The starting design is a 73-residue minibinder that lies across strands, loops and helices of its target, a tRNA-specific adenosine deaminase from Planctomycetota.

Target sequence: MSEPRPDWDTYFLTLAKEVAKRSPDPSTKHGCVIVDTDKRVVSTGYNGPVSGLPNELVPLTRPEKYDWFIHAEDNAVAFARCNLSGATAYVTGQPCAPCFRRLLQVGITRIVFGAVQSACINDNETEACKVMAKNKHVEVVCLDQ

Starting design: GRHRGLLTKAETYRAMSPAEKEFVRAMKERIKEYEGSPDERAEKVLNELEAEYVPKVGDAFEDVANYVLEEIR

This is the structural model for those sequences.
Amino acid sequence: MSEPRPDWDTYFLTLAKEVAKRSPDPSTKHGCVIVDTDKRVVSTGYNGPVSGLPNELVPLTRPEKYDWFIHAEDNAVAFARCNLSGATAYVTGQPCAPCFRRLLQVGITRIVFGAVQSACINDNETEACKVMAKNKHVEVVCLDQ
Amino acid sequence: GRHRGLLTKAETYRAMSPAEKEFVRAMKERIKEYEGSPDERAEKVLNELEAEYVPKVGDAFEDVANYVLEEIR
């Protein structure tokens, strides 16, 4: 019995979940995949410290780890080797407001996030992000599975 | 399903699994037992609850914890 092919959003969100598995955070793993208009993956990122540090140097306990870890979507943006204008970001959970604003700033026009709980939901910041996305014509979708 | 837009705190809570909601309740109860800043109290509670709740809520552990912290800050 073969399963039907997943739609693109389900496919890329599943891929972001696989990317998340590389996170060294023992309790919280997030992933991001950025896809161009031709459905090519142009970047990935998981939450983690700056690349290249010896593993032993990076604290994994609270609260110290928060000073060292970069969010998955920030890493995906930072690692991209091309212009992200018009791209879609797939994130395992709702981006925090700072990361959301950076996605808008680099020209992302569509953001799809999974039902994994968001790290920092402040309703005032969320409302500001909604206003910014509306005025920049950015589509935002939560896809729960 | 598919939902348009970013979620509010109320929508986020409604979307939580039973295990995640259980974790929210446990954290709110335990955080009352400690003194100090919200962050200091949360650190102690999360260290106590990690072994029980990481298996139950998986990768959502920190995110649910932060949901509670945003409410009490």

Nothing here is measured: every structure and every effect on binding comes from a predictive model.

The binder's N-terminal segment pairs through its backbone with target V140, C142 and D144, and binder L6 sits in a largely hydrophobic patch around target F100 and F113. The first helix meets target I121 and D123, and the third runs past target R62. From the fourth helix, E62 reaches target S27, T28, R62, K65 and Y66, while binder D63 hydrogen-bonds to target H30. Each mutant is made from, and compared with, the best design so far, called the working design. All swaps are in the binder.

The mutant with R4V and L6D is less likely to bind, by the model. Binder R4 only grazes target V140, whereas L6 nestles among target F100, F113, C129, V140 and their neighbours. The mutant cannot be placed reliably. Burying an aspartate in that nonpolar patch is the likelier cost, although the swaps are not separated. Neither is kept.

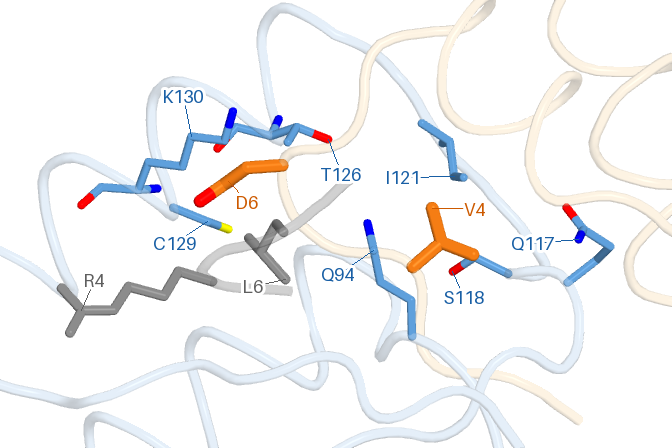
L6D and R4V overlaid on the earlier pose near target Q94, T126, C129 and K130, with old side chains gray, new ones orange and target residues blue. In every panel, a dashed line is a polar contact in that particular model; a bond that most other predictions lack is treated as absent in the text.

E62D gives a better predicted binder and becomes the working design. The shorter acid keeps the salt bridges to target R62 and K65 and the hydrogen bonds to S27 and Y66, and adds a side-chain hydrogen bond to T28. Binder D59 also gains backbone bonds to target K29 and Q117, suggesting that aspartate lets this region sit closer.

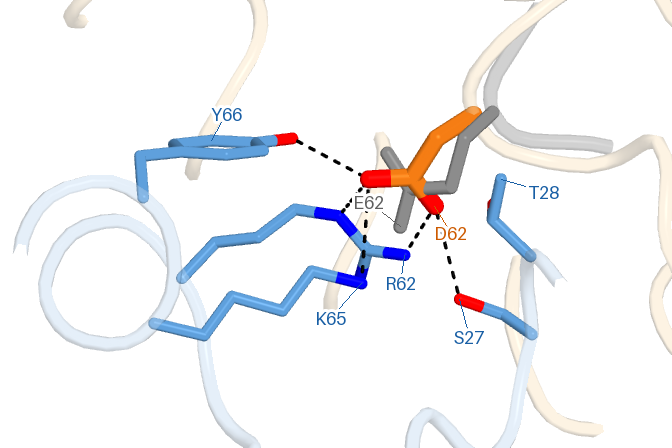
E62D among target S27, T28, R62, K65 and Y66.

G5T with L7K leaves predicted binding about the same. Threonine gives up glycine's backbone bond to target V140 and leans on target K130. Lysine preserves the backbone bond to target Q94 but loses leucine's contact with F113. A new salt bridge from binder R4 to target E139 may offset these losses. The pair is not carried forward.

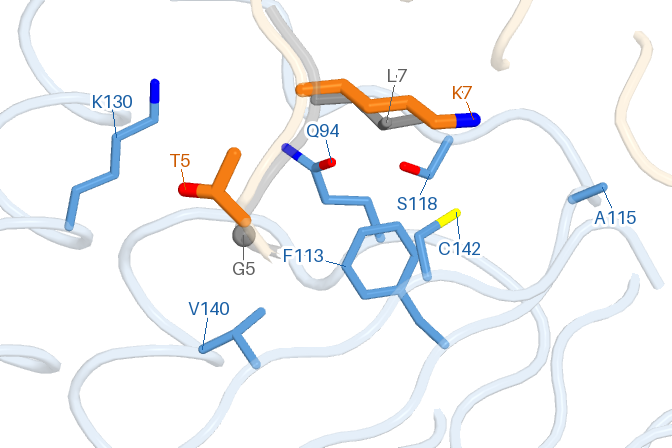
G5T and L7K beside target Q94, F113, K130, V140 and C142.

Combining G5K and T8V is predicted to weaken binding sharply, and the working design stands. Binder G5 bonds to the backbone of target V140, while T8 only brushes target D123. A long lysine might crowd the end of the paired strand, but there is no dependable model of this complex, and valine may share the blame.

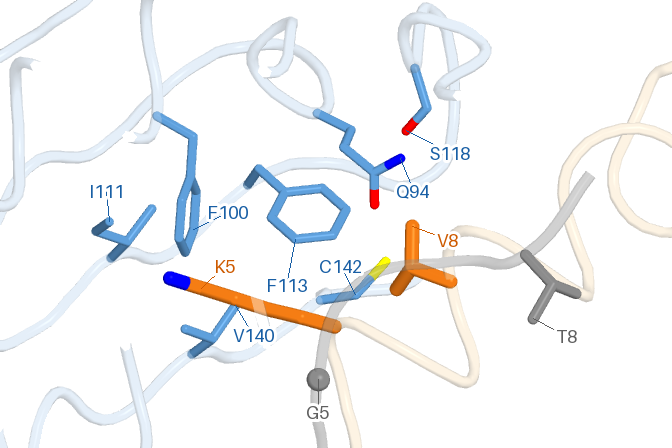
G5K and T8V overlaid on the earlier pose, with target Q94, F100, F113 and V140.

The G5L and L46Q mutant is a poorer predicted binder and is set aside. It enlarges the same glycine and puts a polar amide in place of the leucine resting against target R62. Its placement is uncertain, so contacts cannot show which swap matters.

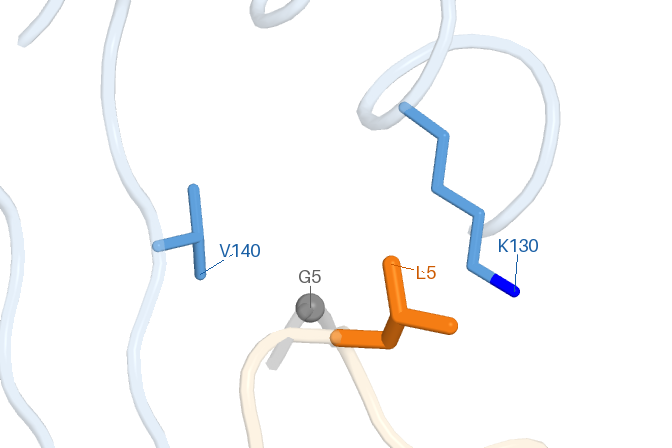
G5L next to target K130 and V140.

D62Y is predicted to weaken binding, so aspartate stays. No trustworthy pose emerges, but tyrosine cannot reproduce the salt bridges to target R62 and K65, and its ring is probably too large for the polar niche by target S27 and T28.

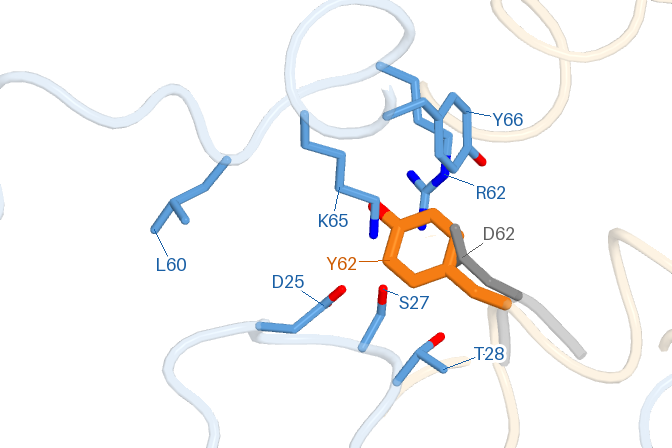
D62Y overlaid on the earlier pose, amid target S27, T28, R62, K65 and Y66.

With K9R, the design is about as likely to bind as before, by the model. Arginine retains the backbone bond to target D123 and lies against that residue, where lysine lies against target C120. One long cation seems to serve as well as the other, with neither forming a salt bridge. The swap is not adopted.

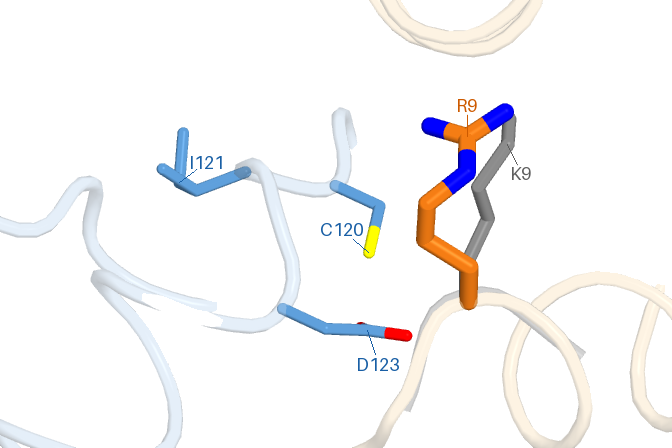
K9R beside target C120, I121 and D123.

H3N makes no appreciable difference to predicted binding and is also left out. Histidine and asparagine both rest on target C142 and pair with it backbone to backbone. That bond uses no side-chain atoms, which may explain the tolerance.

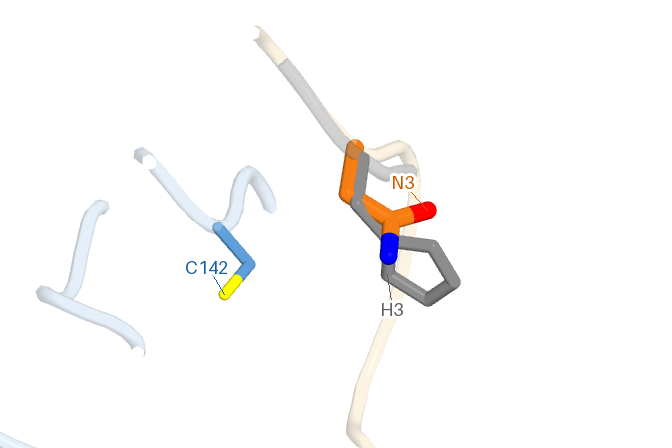
H3N opposite target C142.

K9M together with L46A is predicted to strengthen binding, and both swaps enter the working design. Methionine keeps lysine's contact with target C120 and its backbone bond to D123, and also reaches N122. Alanine still touches target R62, as leucine does. An uncharged, flexible chain may suit the target's C120 loop better, but neither swap is tested alone.

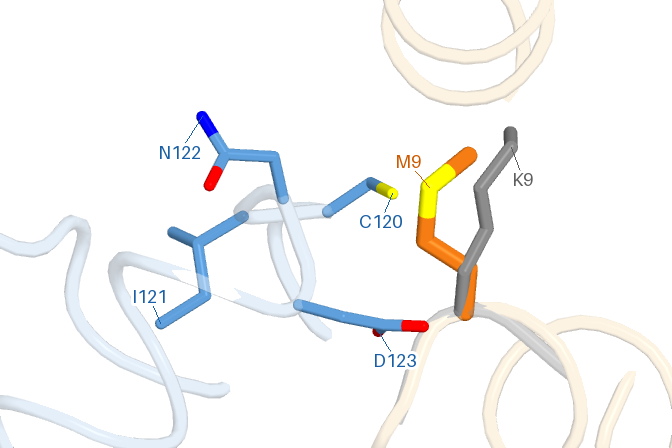
K9M along target C120, I121, N122 and D123.

The mutant carrying H3M and D62T is far less likely to bind, by the model, and is dropped. The prediction finds no convincing arrangement for it. Threonine lacks the charge that binder D62 offers target R62 and K65, a plausible cause given the tyrosine result. Methionine could also disturb the strand pairing at target C142.

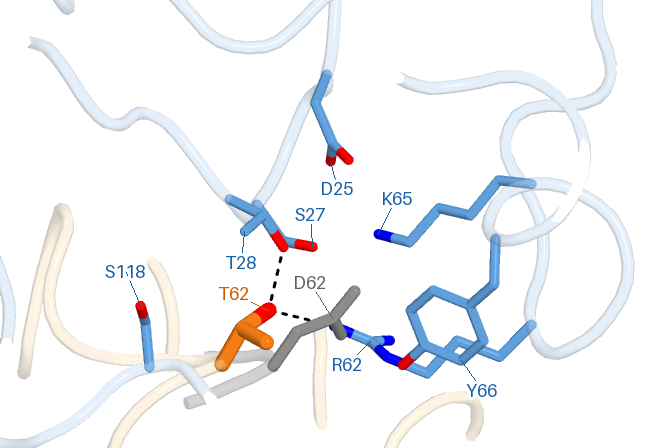
D62T with target S27, T28, R62, K65 and Y66.

D63S yields a poorer predicted binder. Aspartate hydrogen-bonds to target H30, whereas serine turns to the backbone of target Q117 and S118, and binder D59 loses its backbone pairing with target K29. The new bonds apparently do not make up for a carboxylate facing the histidine. The working design retains D63.

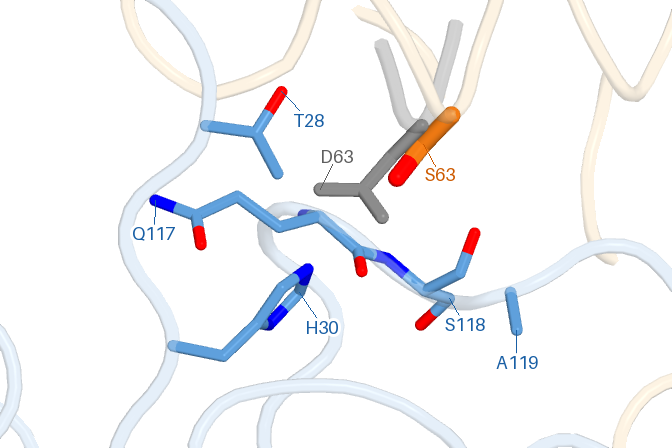
D63S near target H30, Q117 and S118.

E20Q makes the design more likely to bind, by the model, and is carried forward. The glutamate, in the binder's second helix, hardly reaches target V116, but glutamine hydrogen-bonds to that residue's backbone. An amide can donate a hydrogen to a backbone carbonyl, which a charged carboxylate cannot, and this probably accounts for the gain.

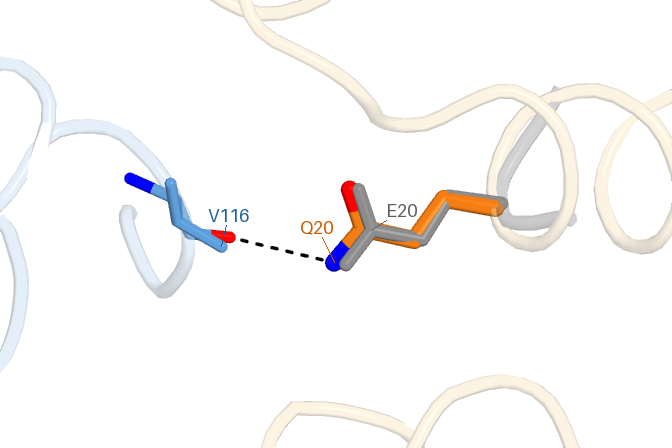
E20Q beside target V116.

The D59N mutant is an equivalent predicted binder, and the working design is unchanged. Both residues lie against target K29 and bond with its backbone, and the mutant adds a backbone bond to target Q117. This binder loop appears to act mainly through its main chain, with little need for the charge.

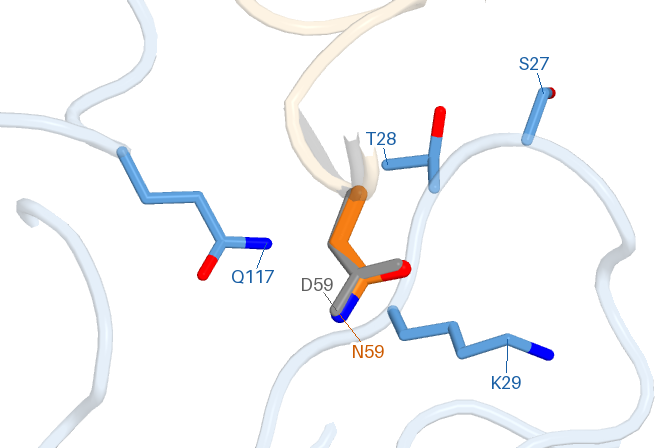
D59N with target S27, T28, K29 and Q117.

L6M is predicted to leave binding essentially unchanged. Methionine occupies the same patch, against target Q94, F100, C129 and V140, though it loses leucine's contacts with F113, T126 and K130. Binder L7 picks up a backbone bond to target T126. The patch seems to accept either nonpolar chain, and leucine remains.

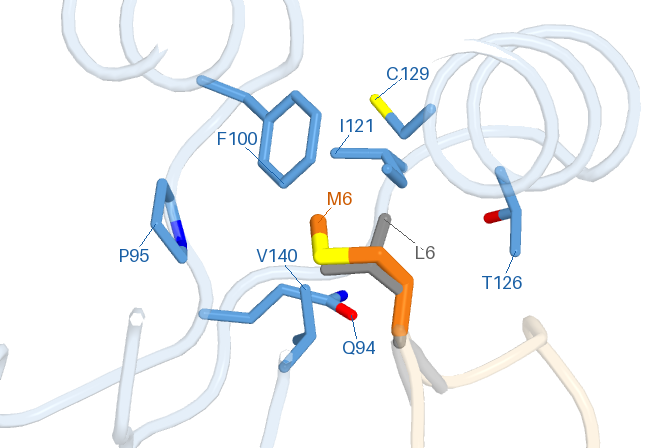
L6M among target Q94, F100, T126, C129 and V140.

Pairing E50S with D63P produces a poorer predicted binder, which is not kept. Binder E50 forms a salt bridge with target R62 and a hydrogen bond with S27, while serine makes no lasting contact. Proline settles against target T28, Q117 and S118 without bonding to H30. Each swap removes an acid with a polar partner, so either could be responsible.

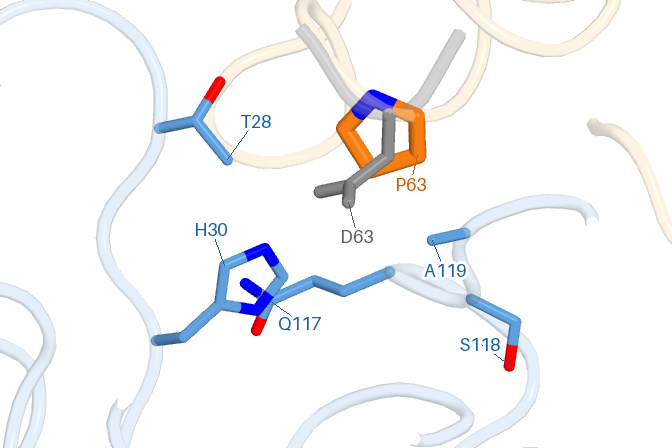
D63P near target T28, H30, Q117 and S118.

A46Y is less likely to bind, by the model, and alanine stays. Tyrosine touches target R62 just as alanine does, but the neighbouring binder N47 loses both its hydrogen bond and its packing with that arginine. The ring may therefore displace a useful interaction without supplying a new one.

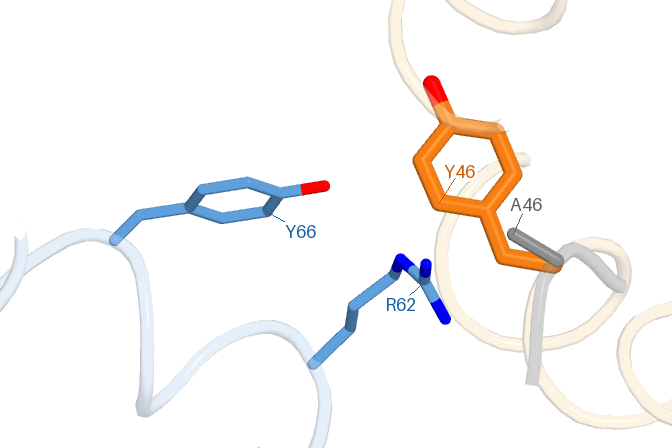
A46Y beside target R62 and Y66.

G5V plus D63I is predicted to weaken binding greatly, and both are discarded. Valine loses glycine's backbone bond to target V140 and only skims the nearby strands. Isoleucine fits against target T28, H30 and Q117 to A119 but cannot hydrogen-bond to the histidine, and binder D62 loses its bond to target Y66. Broader packing does not seem to compensate for the lost bonds, though each swap's share is unknown.

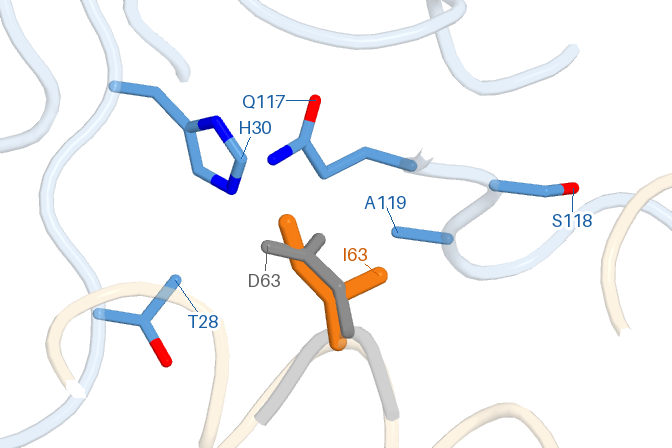
D63I among target T28, H30, Q117, S118 and A119.

E43Y is a better predicted binder and takes over as the working design. Glutamate lies against target R62 and P63, and tyrosine extends that contact to target Y66. Binder D62 now also rests against that target residue. The aromatic ring probably covers this surface more fully than an acid that makes no salt bridge in the preceding design.

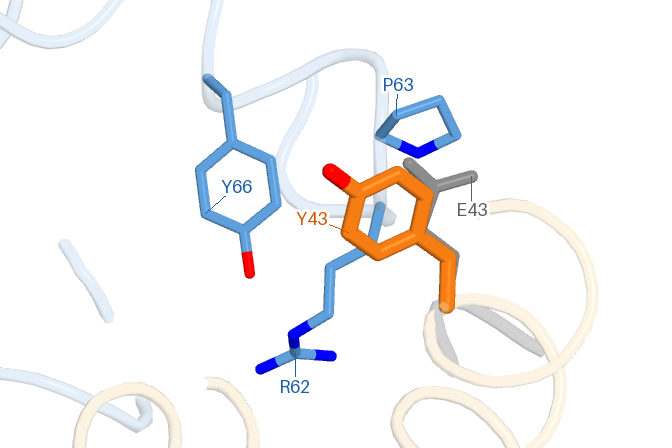
E43Y against target R62, P63 and Y66.

D63H is predicted to weaken binding and is not adopted. Histidine keeps the hydrogen bond to target H30 and the packing with Q117 and S118, losing only the contact with A119. So small a change hardly explains the result, and the missing negative charge may matter more.

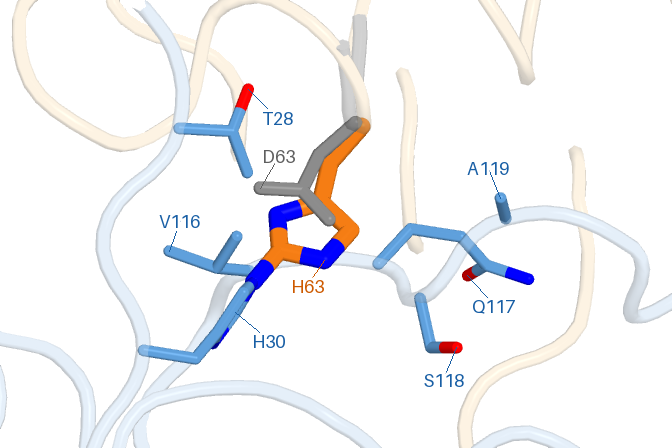
D63H near target H30, Q117, S118 and A119.

The best design overall carries K9M, E20Q, E43Y, L46A and E62D. It is a far better predicted binder than the start, and its interface is modelled with confidence.

Final design: GRHRGLLTMAETYRAMSPAQKEFVRAMKERIKEYEGSPDERAYKVANELEAEYVPKVGDAFDDVANYVLEEIR

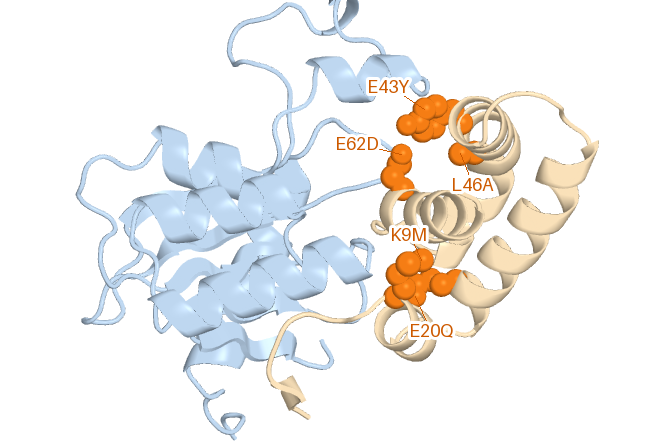
The final complex, with the target pale blue, the binder pale orange and side chains that differ from the start as orange spheres.

The predictions favor a binder with adjacent aspartates in its fourth helix. Binder D62 engages target S27, T28, R62, K65 and Y66, and does better than glutamate or tyrosine. Binder D63 faces target H30, and every mutant that replaces it fares worse, even when the hydrogen bond survives. Around target R62, the model prefers tyrosine to glutamate at binder position 43, and alanine to tyrosine at 46, with binder N47 and E50 left to bond with the arginine. At binder position 20, it prefers an amide that can reach the backbone of target V116.

At the N-terminal end, the predictions favor backbone pairing along target V140 to D144 and a nonpolar chain, leucine or methionine, at binder position 6. Methionine at 9 is supported only in combination with A46. Positions 3 and 59 bond through their main chains and tolerate asparagine. Glycine is the safest choice at 5: a mutant with threonine holds level, while those with lysine, leucine or valine fall behind, always alongside a second swap. The changes to avoid, by the model, are removing the acid at 62 or 63, placing a bulky ring at 46 and, probably, putting a negative charge at 6.